# Design review: a minibinder against bacterial 2-oxo-4-hydroxy-4-carboxy-5-ureidoimidazoline decarboxylase

Target decarboxylase: MKSPTELARASSEEYLKVFSNLYEHSPWFVEKSLDDVLADEKYNDLESFHQLLSSIMLHSDNDLQDSLIVAHPTLAGKKAQTNQLTDFSTTEQKSAGLSDCSDSEIRLFESLNEEYFSKFNFPFIMAVKEKNKTDIIASFKIRIGNSMADERSNALNEINKIAWLRIKEIYGI

Starting minibinder, 65 residues: QRLTPAERRRRFLSQMIQVLIRVVNRVEGYRAAGRSPRETLERFNRELLPEALQDIREIVQDYLQ

The predicted pose of the binder on its target:
């Protein structure tokens, strides 16, 4: 796989195709990065590339951030049980055991997701690679107690962790 | 199920409201991203509406169990 600046310079269409799914159903953050990536070879360093994308997303309009947040699938939802997730989301939830939940585990996650959404009006978002179901449940219980503002910030930070894990997946690292 | 009929109805309503909140925020995101009304409607019809309808169908199926 070409590095980000090499890919962008070879084909802006391939750059967008490869990276637009880093942010769930929200290609505009990667679209906005194109001119910066073209102009500076420092973005061949993947951590620098991720920092650029994270900055673009964190400084974006609240409506863009809200749209990004609500675009995320629920953890351990029916789509995870019936293979209706994107390729990235499928890999991520399988890594935490969320595609093979028992009936009681499905009901527990449904209850946790519902309680969280009822309080915050957005889905619970967590980077779940190298986590298990117990870790995720504990995170729900801690995060349900946060203020609205703190939890919105937590959700955005988790989205950027997810984007980093997706960059690593693309490059096989 | 361990829910009372009243709790089941409340959950059903809550799940439906959650779908609507997601649809509203997603559509407003397209506008904030600079997508034209025509492009927004095209993406809504192709992606968001089918997703929302599937979610609603599953919510109804769950309630009827």
């Amino acid at each position: 796989m070409k590095s980000p600046t090499e890919l962008a310079r070879a084909s802006s269409e391939e750059y967008l195709k490869v990276f637009s799914n880093l942010y769930e159903h929200s290609p505009w953050f990667v679209e906005k990065s194109l001119d910066d990536v073209l102009a500076d070879e420092k973005y061949n360093d993947l951590e620098s590339f991720h920092q650029l994308l994270s900055s673009i997303m964190l400084h974006s309009d609240n409506d863009l951030q809200d749209s990004l947040i609500v675009a995320h699938p629920t953890l351990a939802g029916k789509k995870a049980q019936t293979n209706q997730l994107t390729d990235f989301s499928t890999t991520e939830q399988k890594s935490a055991g969320l595609s093979d939940c028992s009936d009681s585990e499905i009901r527990l996650f449904e209850s946790l997701n519902e309680e969280y959404f009822s309080k915050f009006n957005f889905p619970f978002i967590m980077a779940v690679k190298e986590k298990n179901k117990t870790d995720i449940i504990a995170s729900f219980k801690i995060r349900i107690g946060n203020s609205m503002a703190d939890e919105r910030s937590n959700a955005l930070n988790e989205i950027n962790k997810i984007a980093w894990l997706r960059i690593k997946e693309i490059y096989g690292i | 199920q361990r829910l009372t009929p009243a709790e089941r109805r409340r959950r059903f309503l809550s799940q439906m409201i959650q779908v609507l909140i997601r649809v509203v925020n997603r559509v407003e995101g397209y506008r904030a991203a600079g997508r034209s009304p025509r492009e927004t409607l095209e993406r809504f019809n192709r992606e968001l509406l089918p997703e929302a309808l599937q979610d609603i169908r599953e919510i109804v199926q769950d309630y009827l169990q």

The site on the target was mostly helical. It combined nonpolar side chains (Trp28, Leu64, Val70, Ala71, Phe117) with acids (Glu31, Asp63, Asp66, Glu110, Glu114) and a basic pair, Lys78 and Lys79. The binder's first helix lay along the nonpolar and acidic surface, while its second faced the lysines.

Every structure here, and every gain, loss or tie, is a computational estimate rather than a measurement. Each mutant was made from and compared with the reference, the best design up to that point. All mutations were in the binder.

## 1. E58F

Glu58, in the binder's second helix, rested against target Lys78. With phenylalanine there, the design ranked lower, and no reliable pose emerged. Losing an acid beside a lysine may have hurt, though there were no contacts to confirm it.

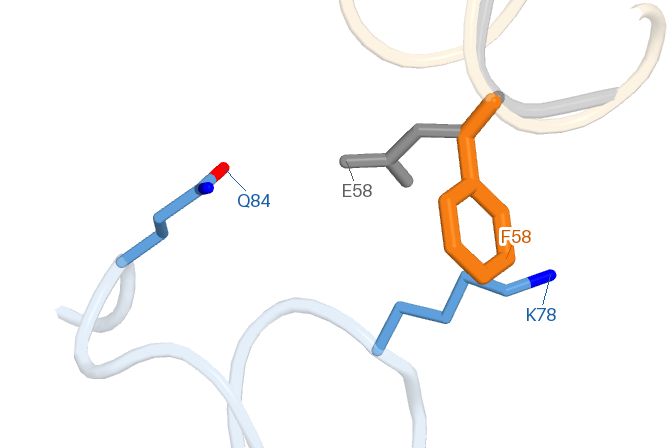
E58F laid onto the earlier design's pose near target Lys78 and Gln84, with the old side chain gray, the new one orange and target residues blue. The close-ups each come from a single predicted structure, whose polar contacts are dashed; only those that persist from model to model count as bonds in the text.

## 2. D55W

Binder Asp55 formed a salt bridge with target Lys79. The modelled interface deteriorated with tryptophan, and the binder could not be placed with confidence. A bulky, neutral ring cannot supply that charge pairing, which probably contributed.

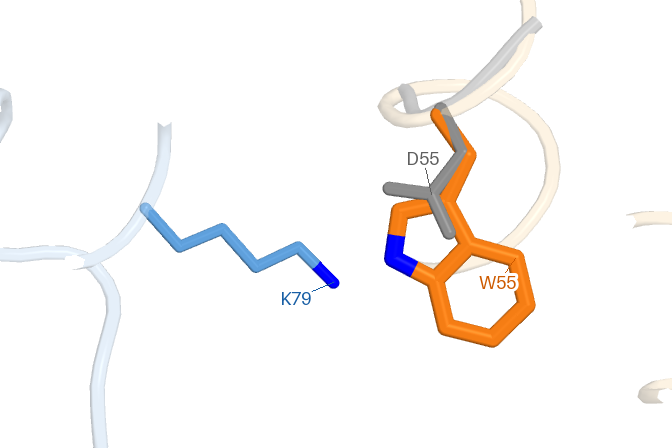
D55W laid onto the earlier design's pose, beside target Lys79.

## 3. A32N

Ala32, late in the binder's first helix, sat against target Leu64. The asparagine mutant ranked lower. Its pose was uncertain, but a larger, polar side chain plausibly fitted poorly against the leucine.

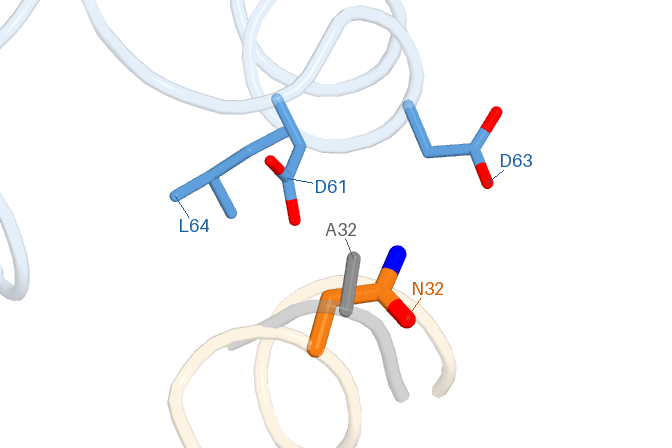
A32N with target Asp61, Asp63 and Leu64.

## 4. E28R

Glu28, in the binder's first helix, lay close to another negative charge, target Asp63. Arginine ranked far higher. It formed a salt bridge with Asp63, so the gain likely came from turning repulsion into attraction. This mutant became the reference.

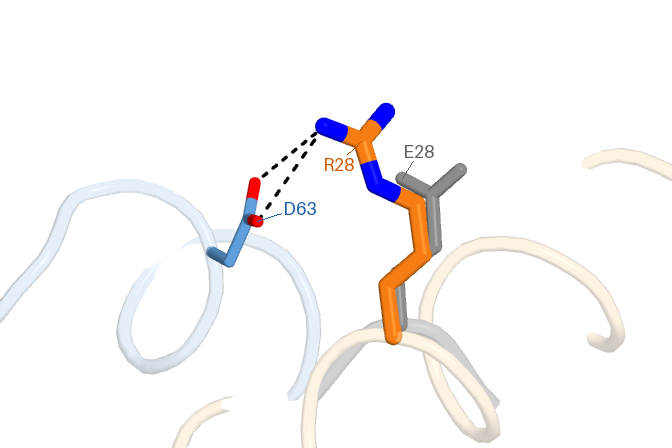
E28R beside target Asp63.

## 5. E58D

Binder Glu58, which leaned on target Lys78, was shortened by one carbon. The ranking hardly moved, and the reference was kept. Aspartate touched the same lysine, suggesting that either acid could serve.

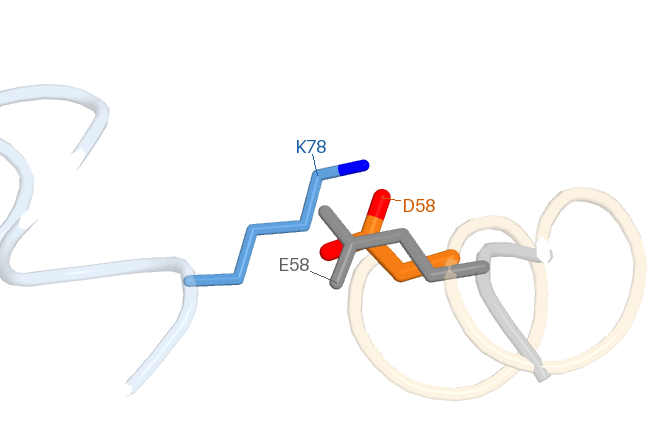
E58D beside target Lys78.

## 6. Y30S/R35K

Binder Tyr30 lay against target Trp28, and Arg35, in the binder's loop, made a salt bridge with target Glu31. The double mutant ranked lower. Ser30 made no lasting contact, while Lys35 settled against Trp28 instead of pairing with Glu31. Either the lost ring packing or the lost bridge could have been responsible.

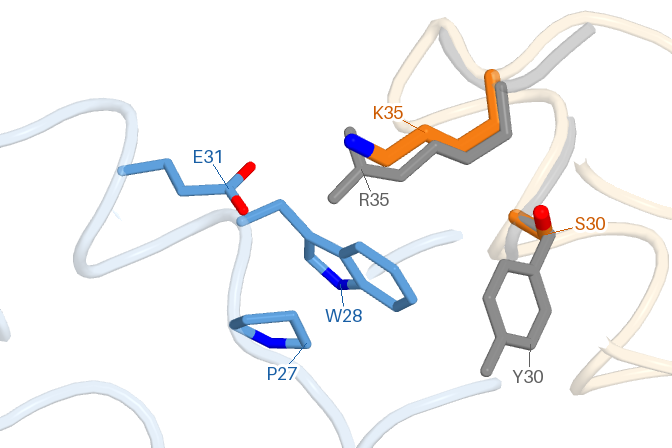
Y30S/R35K with target Pro27, Trp28 and Glu31.

## 7. Y30L

Here binder Tyr30, the first-helix partner of target Trp28, was changed alone. Leucine ranked about level with the reference and was not adopted. It also packed against the tryptophan, so nonpolar bulk seemed sufficient without an aromatic ring.

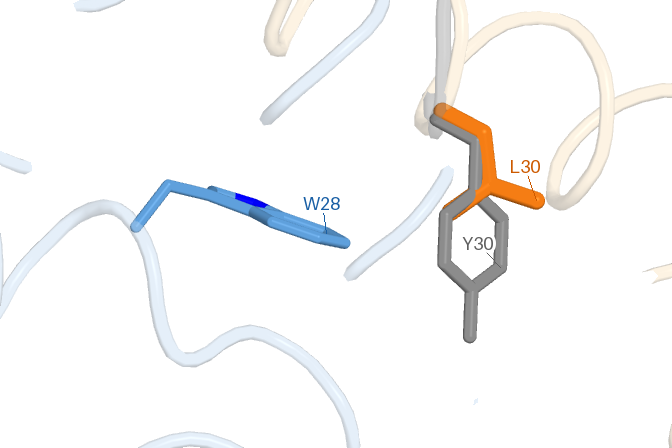
Y30L beside target Trp28.

## 8. R26K/Y30E

Binder Arg26 lay across target His25, Val70 and Ala71, a helical turn from the contact between binder Tyr30 and target Trp28. Replacing both made the modelled interface deteriorate. Lys26 only grazed target Ser67 and Val70, Glu30 scarcely reached Trp28, and binder Arg35 lost its bridge to target Glu31. Looser packing was a likely cause, but the two mutations' effects could not be separated.

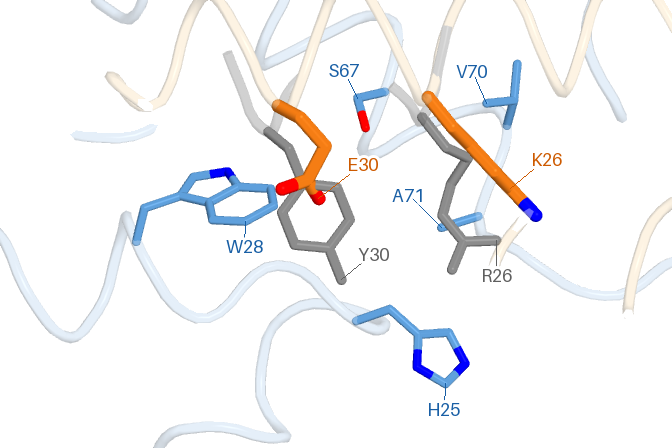
R26K/Y30E with target His25, Trp28, Ser67, Val70 and Ala71.

## 9. R26K/E51D

Binder Arg26 contacted target His25, Val70 and Ala71, while Glu51, in the binder's second helix, paired with target Lys79. Both mutations preserved charge. The mutant ranked far lower and gave no trustworthy pose. Charge alone was apparently not enough at one or both positions. R26K was shared with mutant 8, which cast suspicion on it without isolating it.

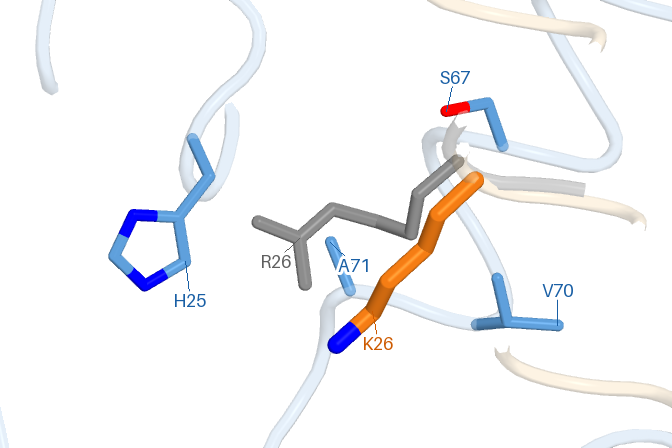
R26K with target His25, Ser67, Val70 and Ala71.

## 10. I21S

Ile21, in the binder's first helix, packed against target Phe117 and Asn121. Serine left the ranking essentially unchanged and was not kept. It only brushed those residues. Elsewhere, binder Ser14 and Gln18 lost hydrogen bonds to target Glu114, Ser14 packed against that residue instead, and binder Arg26 gained a hydrogen bond to target Ser26. These shifts may have cancelled out, or the isoleucine may have contributed little.

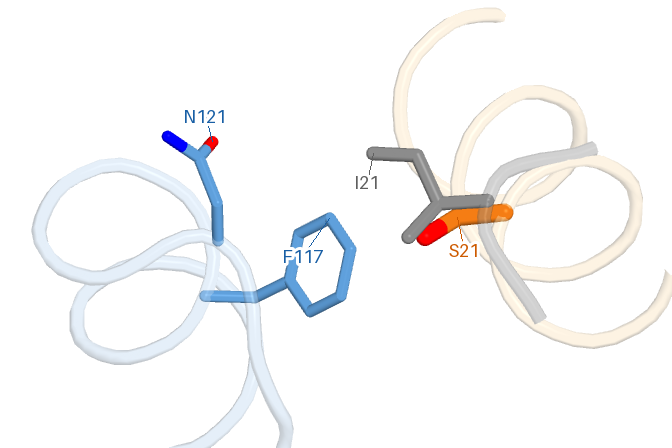
I21S with target Phe117 and Asn121.

## 11. I17R

Ile17, also in the binder's first helix, had no consistent contact with the target. The modelled interface improved with arginine. Arg17 hydrogen-bonded to target Asn121, and binder Arg26 gained a hydrogen bond to target Ser26. The long polar side chain probably helped by reaching a partner that isoleucine could not use. I17R joined E28R in the reference.

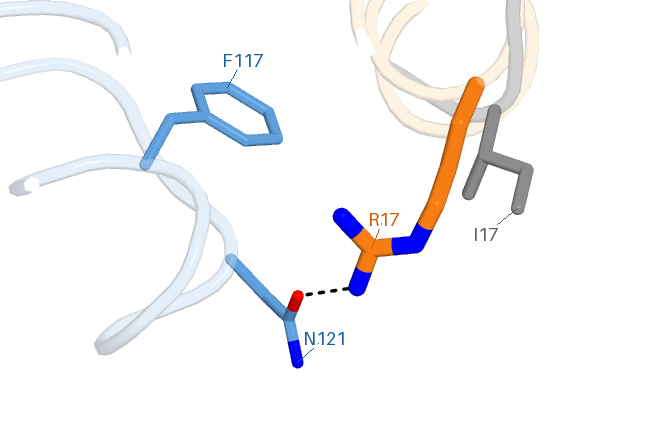
I17R with target Phe117 and Asn121.

## 12. E58D

In the new reference, binder Glu58 still lay against target Lys78. Aspartate made no appreciable difference to the rank and was not retained. It kept the lysine contact, and binder Arg11 regained a salt bridge to target Glu110 seen in the starting design, apparently to little effect.

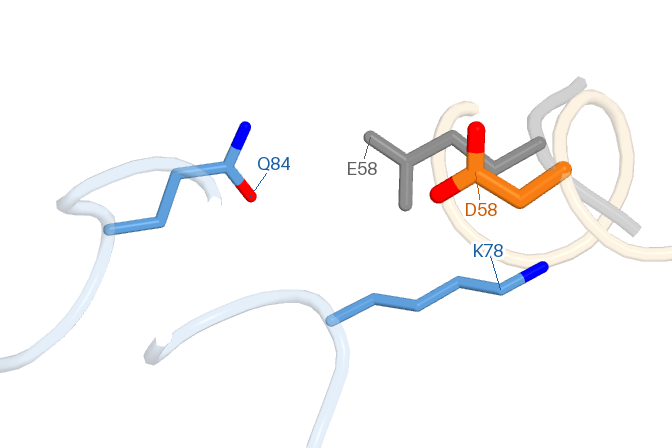
E58D with target Lys78 and Gln84.

## 13. Q61E

Gln61, in the binder's second helix, had no stable partner on the target. The glutamate mutant ranked about the same, so the reference stood. Glu61 found no partner either, which likely explained the tie, although the bridge from binder Arg11 to target Glu110 appeared again.

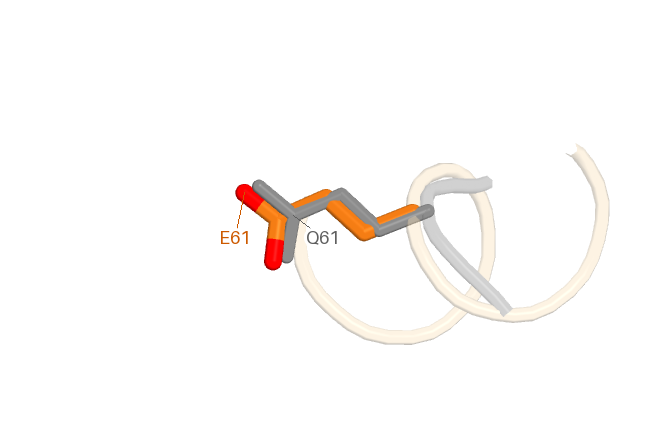
Q61E, with no target residue near enough to be drawn.

## 14. R17H/R28H

Binder Arg17 hydrogen-bonded to target Asn121, and binder Arg28 both packed and formed a salt bridge with target Asp63. With histidines at both positions, the modelled interface deteriorated sharply. His17 hardly reached Asn121, and His28 touched Asp63 without bridging to it. Binder Arg26 also lost hydrogen bonds to target Ser26 and the backbone of target His25 and Ser67. Histidine, shorter and mostly uncharged, probably lacked the reach or charge needed at one or both positions.

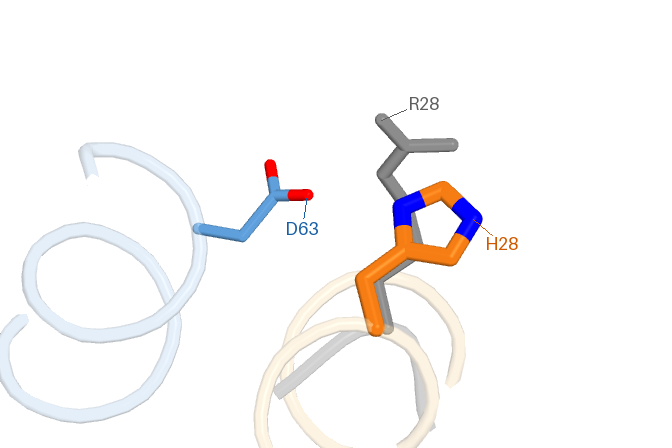
R28H beside target Asp63.

## 15. R22N

Arg22, in the binder's first helix, rested on target Val70. Asparagine ranked lower. It made only glancing contact with the valine, and binder Arg26 lost the same hydrogen bonds as in mutant 14, although binder Arg11 bridged to target Glu110. The long stem of Arg22 may have both covered the valine and helped to position Arg26.

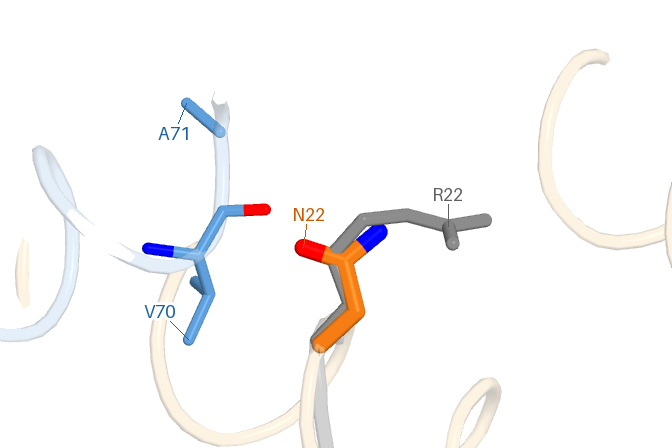
R22N with target Val70 and Ala71.

## 16. N25L/E51D

Binder Asn25 sat against target Asp66 and Val70, and binder Glu51 formed a salt bridge with target Lys79. This pair of mutations ranked higher. Leu25 and Asp51 kept the same partners, and binder Arg11 bridged to target Glu110. Leucine plausibly suited the nonpolar valine better, but neither mutation was tested alone. The result also suggested that E51D was tolerable, pointing further toward R26K in mutant 9. Both N25L and E51D passed into the reference.

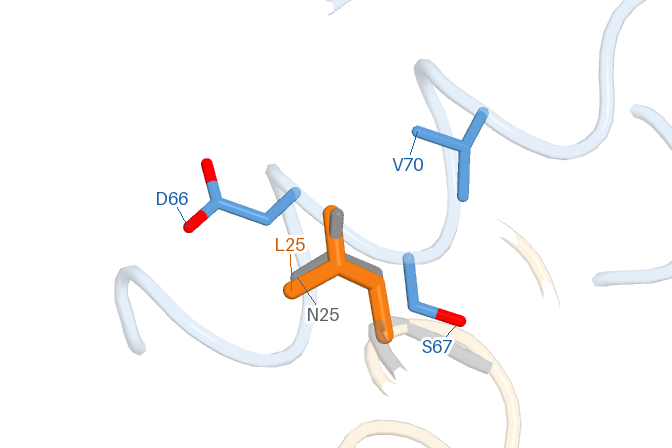
N25L with target Asp66, Ser67 and Val70.

## 17. E58D

Binder Glu58, still touching target Lys78, was shortened in this background. The rank held roughly steady, and glutamate stayed. Asp58 made the same contact, again suggesting that the acid's length mattered little.

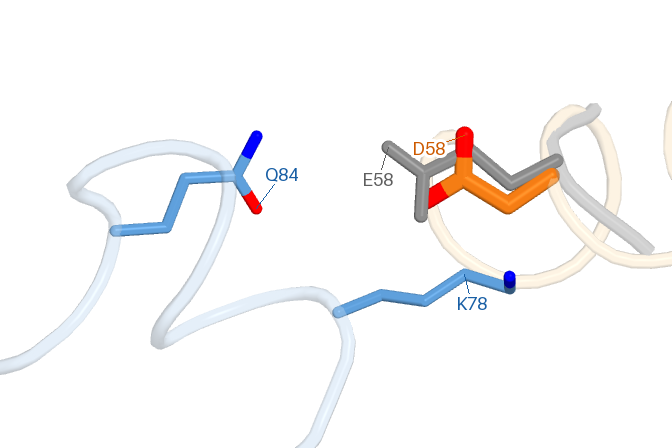
E58D near target Lys78 and Gln84.

## The best design

Mutant 16 was the best overall, carrying I17R/N25L/E28R/E51D relative to the start. It ranked far higher than the starting design, and its interface was predicted with confidence.

Final sequence: QRLTPAERRRRFLSQMRQVLIRVVLRVRGYRAAGRSPRETLERFNRELLPDALQDIREIVQDYLQ

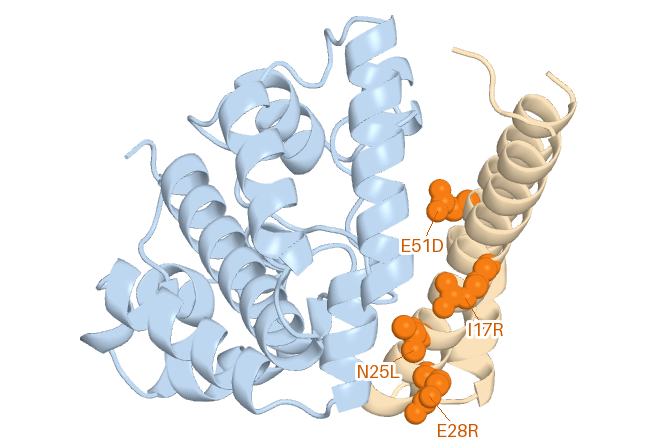
The final complex, with the target pale blue, the binder pale orange and side chains that differ from the start as orange spheres.

## What this target wants from a binder

The predictions favor arginine at binder position 28, opposite target Asp63, and at position 17, within reach of target Asn121. Each helped as a single mutation, position 28 most. They also favor keeping binder Arg22 on target Val70, and probably Arg26, which in the final model hydrogen-bonded to target His25, Ser26 and Ser67 but was never changed alone.

At the nonpolar patches, the models favor tyrosine or leucine at binder position 30 against target Trp28, and alanine at 32 against target Leu64. Leucine at 25 probably suits target Val70, although its gain came together with E51D. On the second helix, they favor acids at 51, 55 and 58 facing target Lys79 and Lys78, with either length serving at 58. Binder position 21 tolerated serine, and 61 tolerated glutamate.

The predictions argue against an acid at binder position 28, asparagine at 22 or 32, and bulky aromatics at 55 or 58, though the evidence at 32 and for the aromatics came only from the starting design. Double mutants also counsel against histidine at 17 and 28, serine or glutamate at 30, and treating lysine as a substitute for arginine at 26 or 35.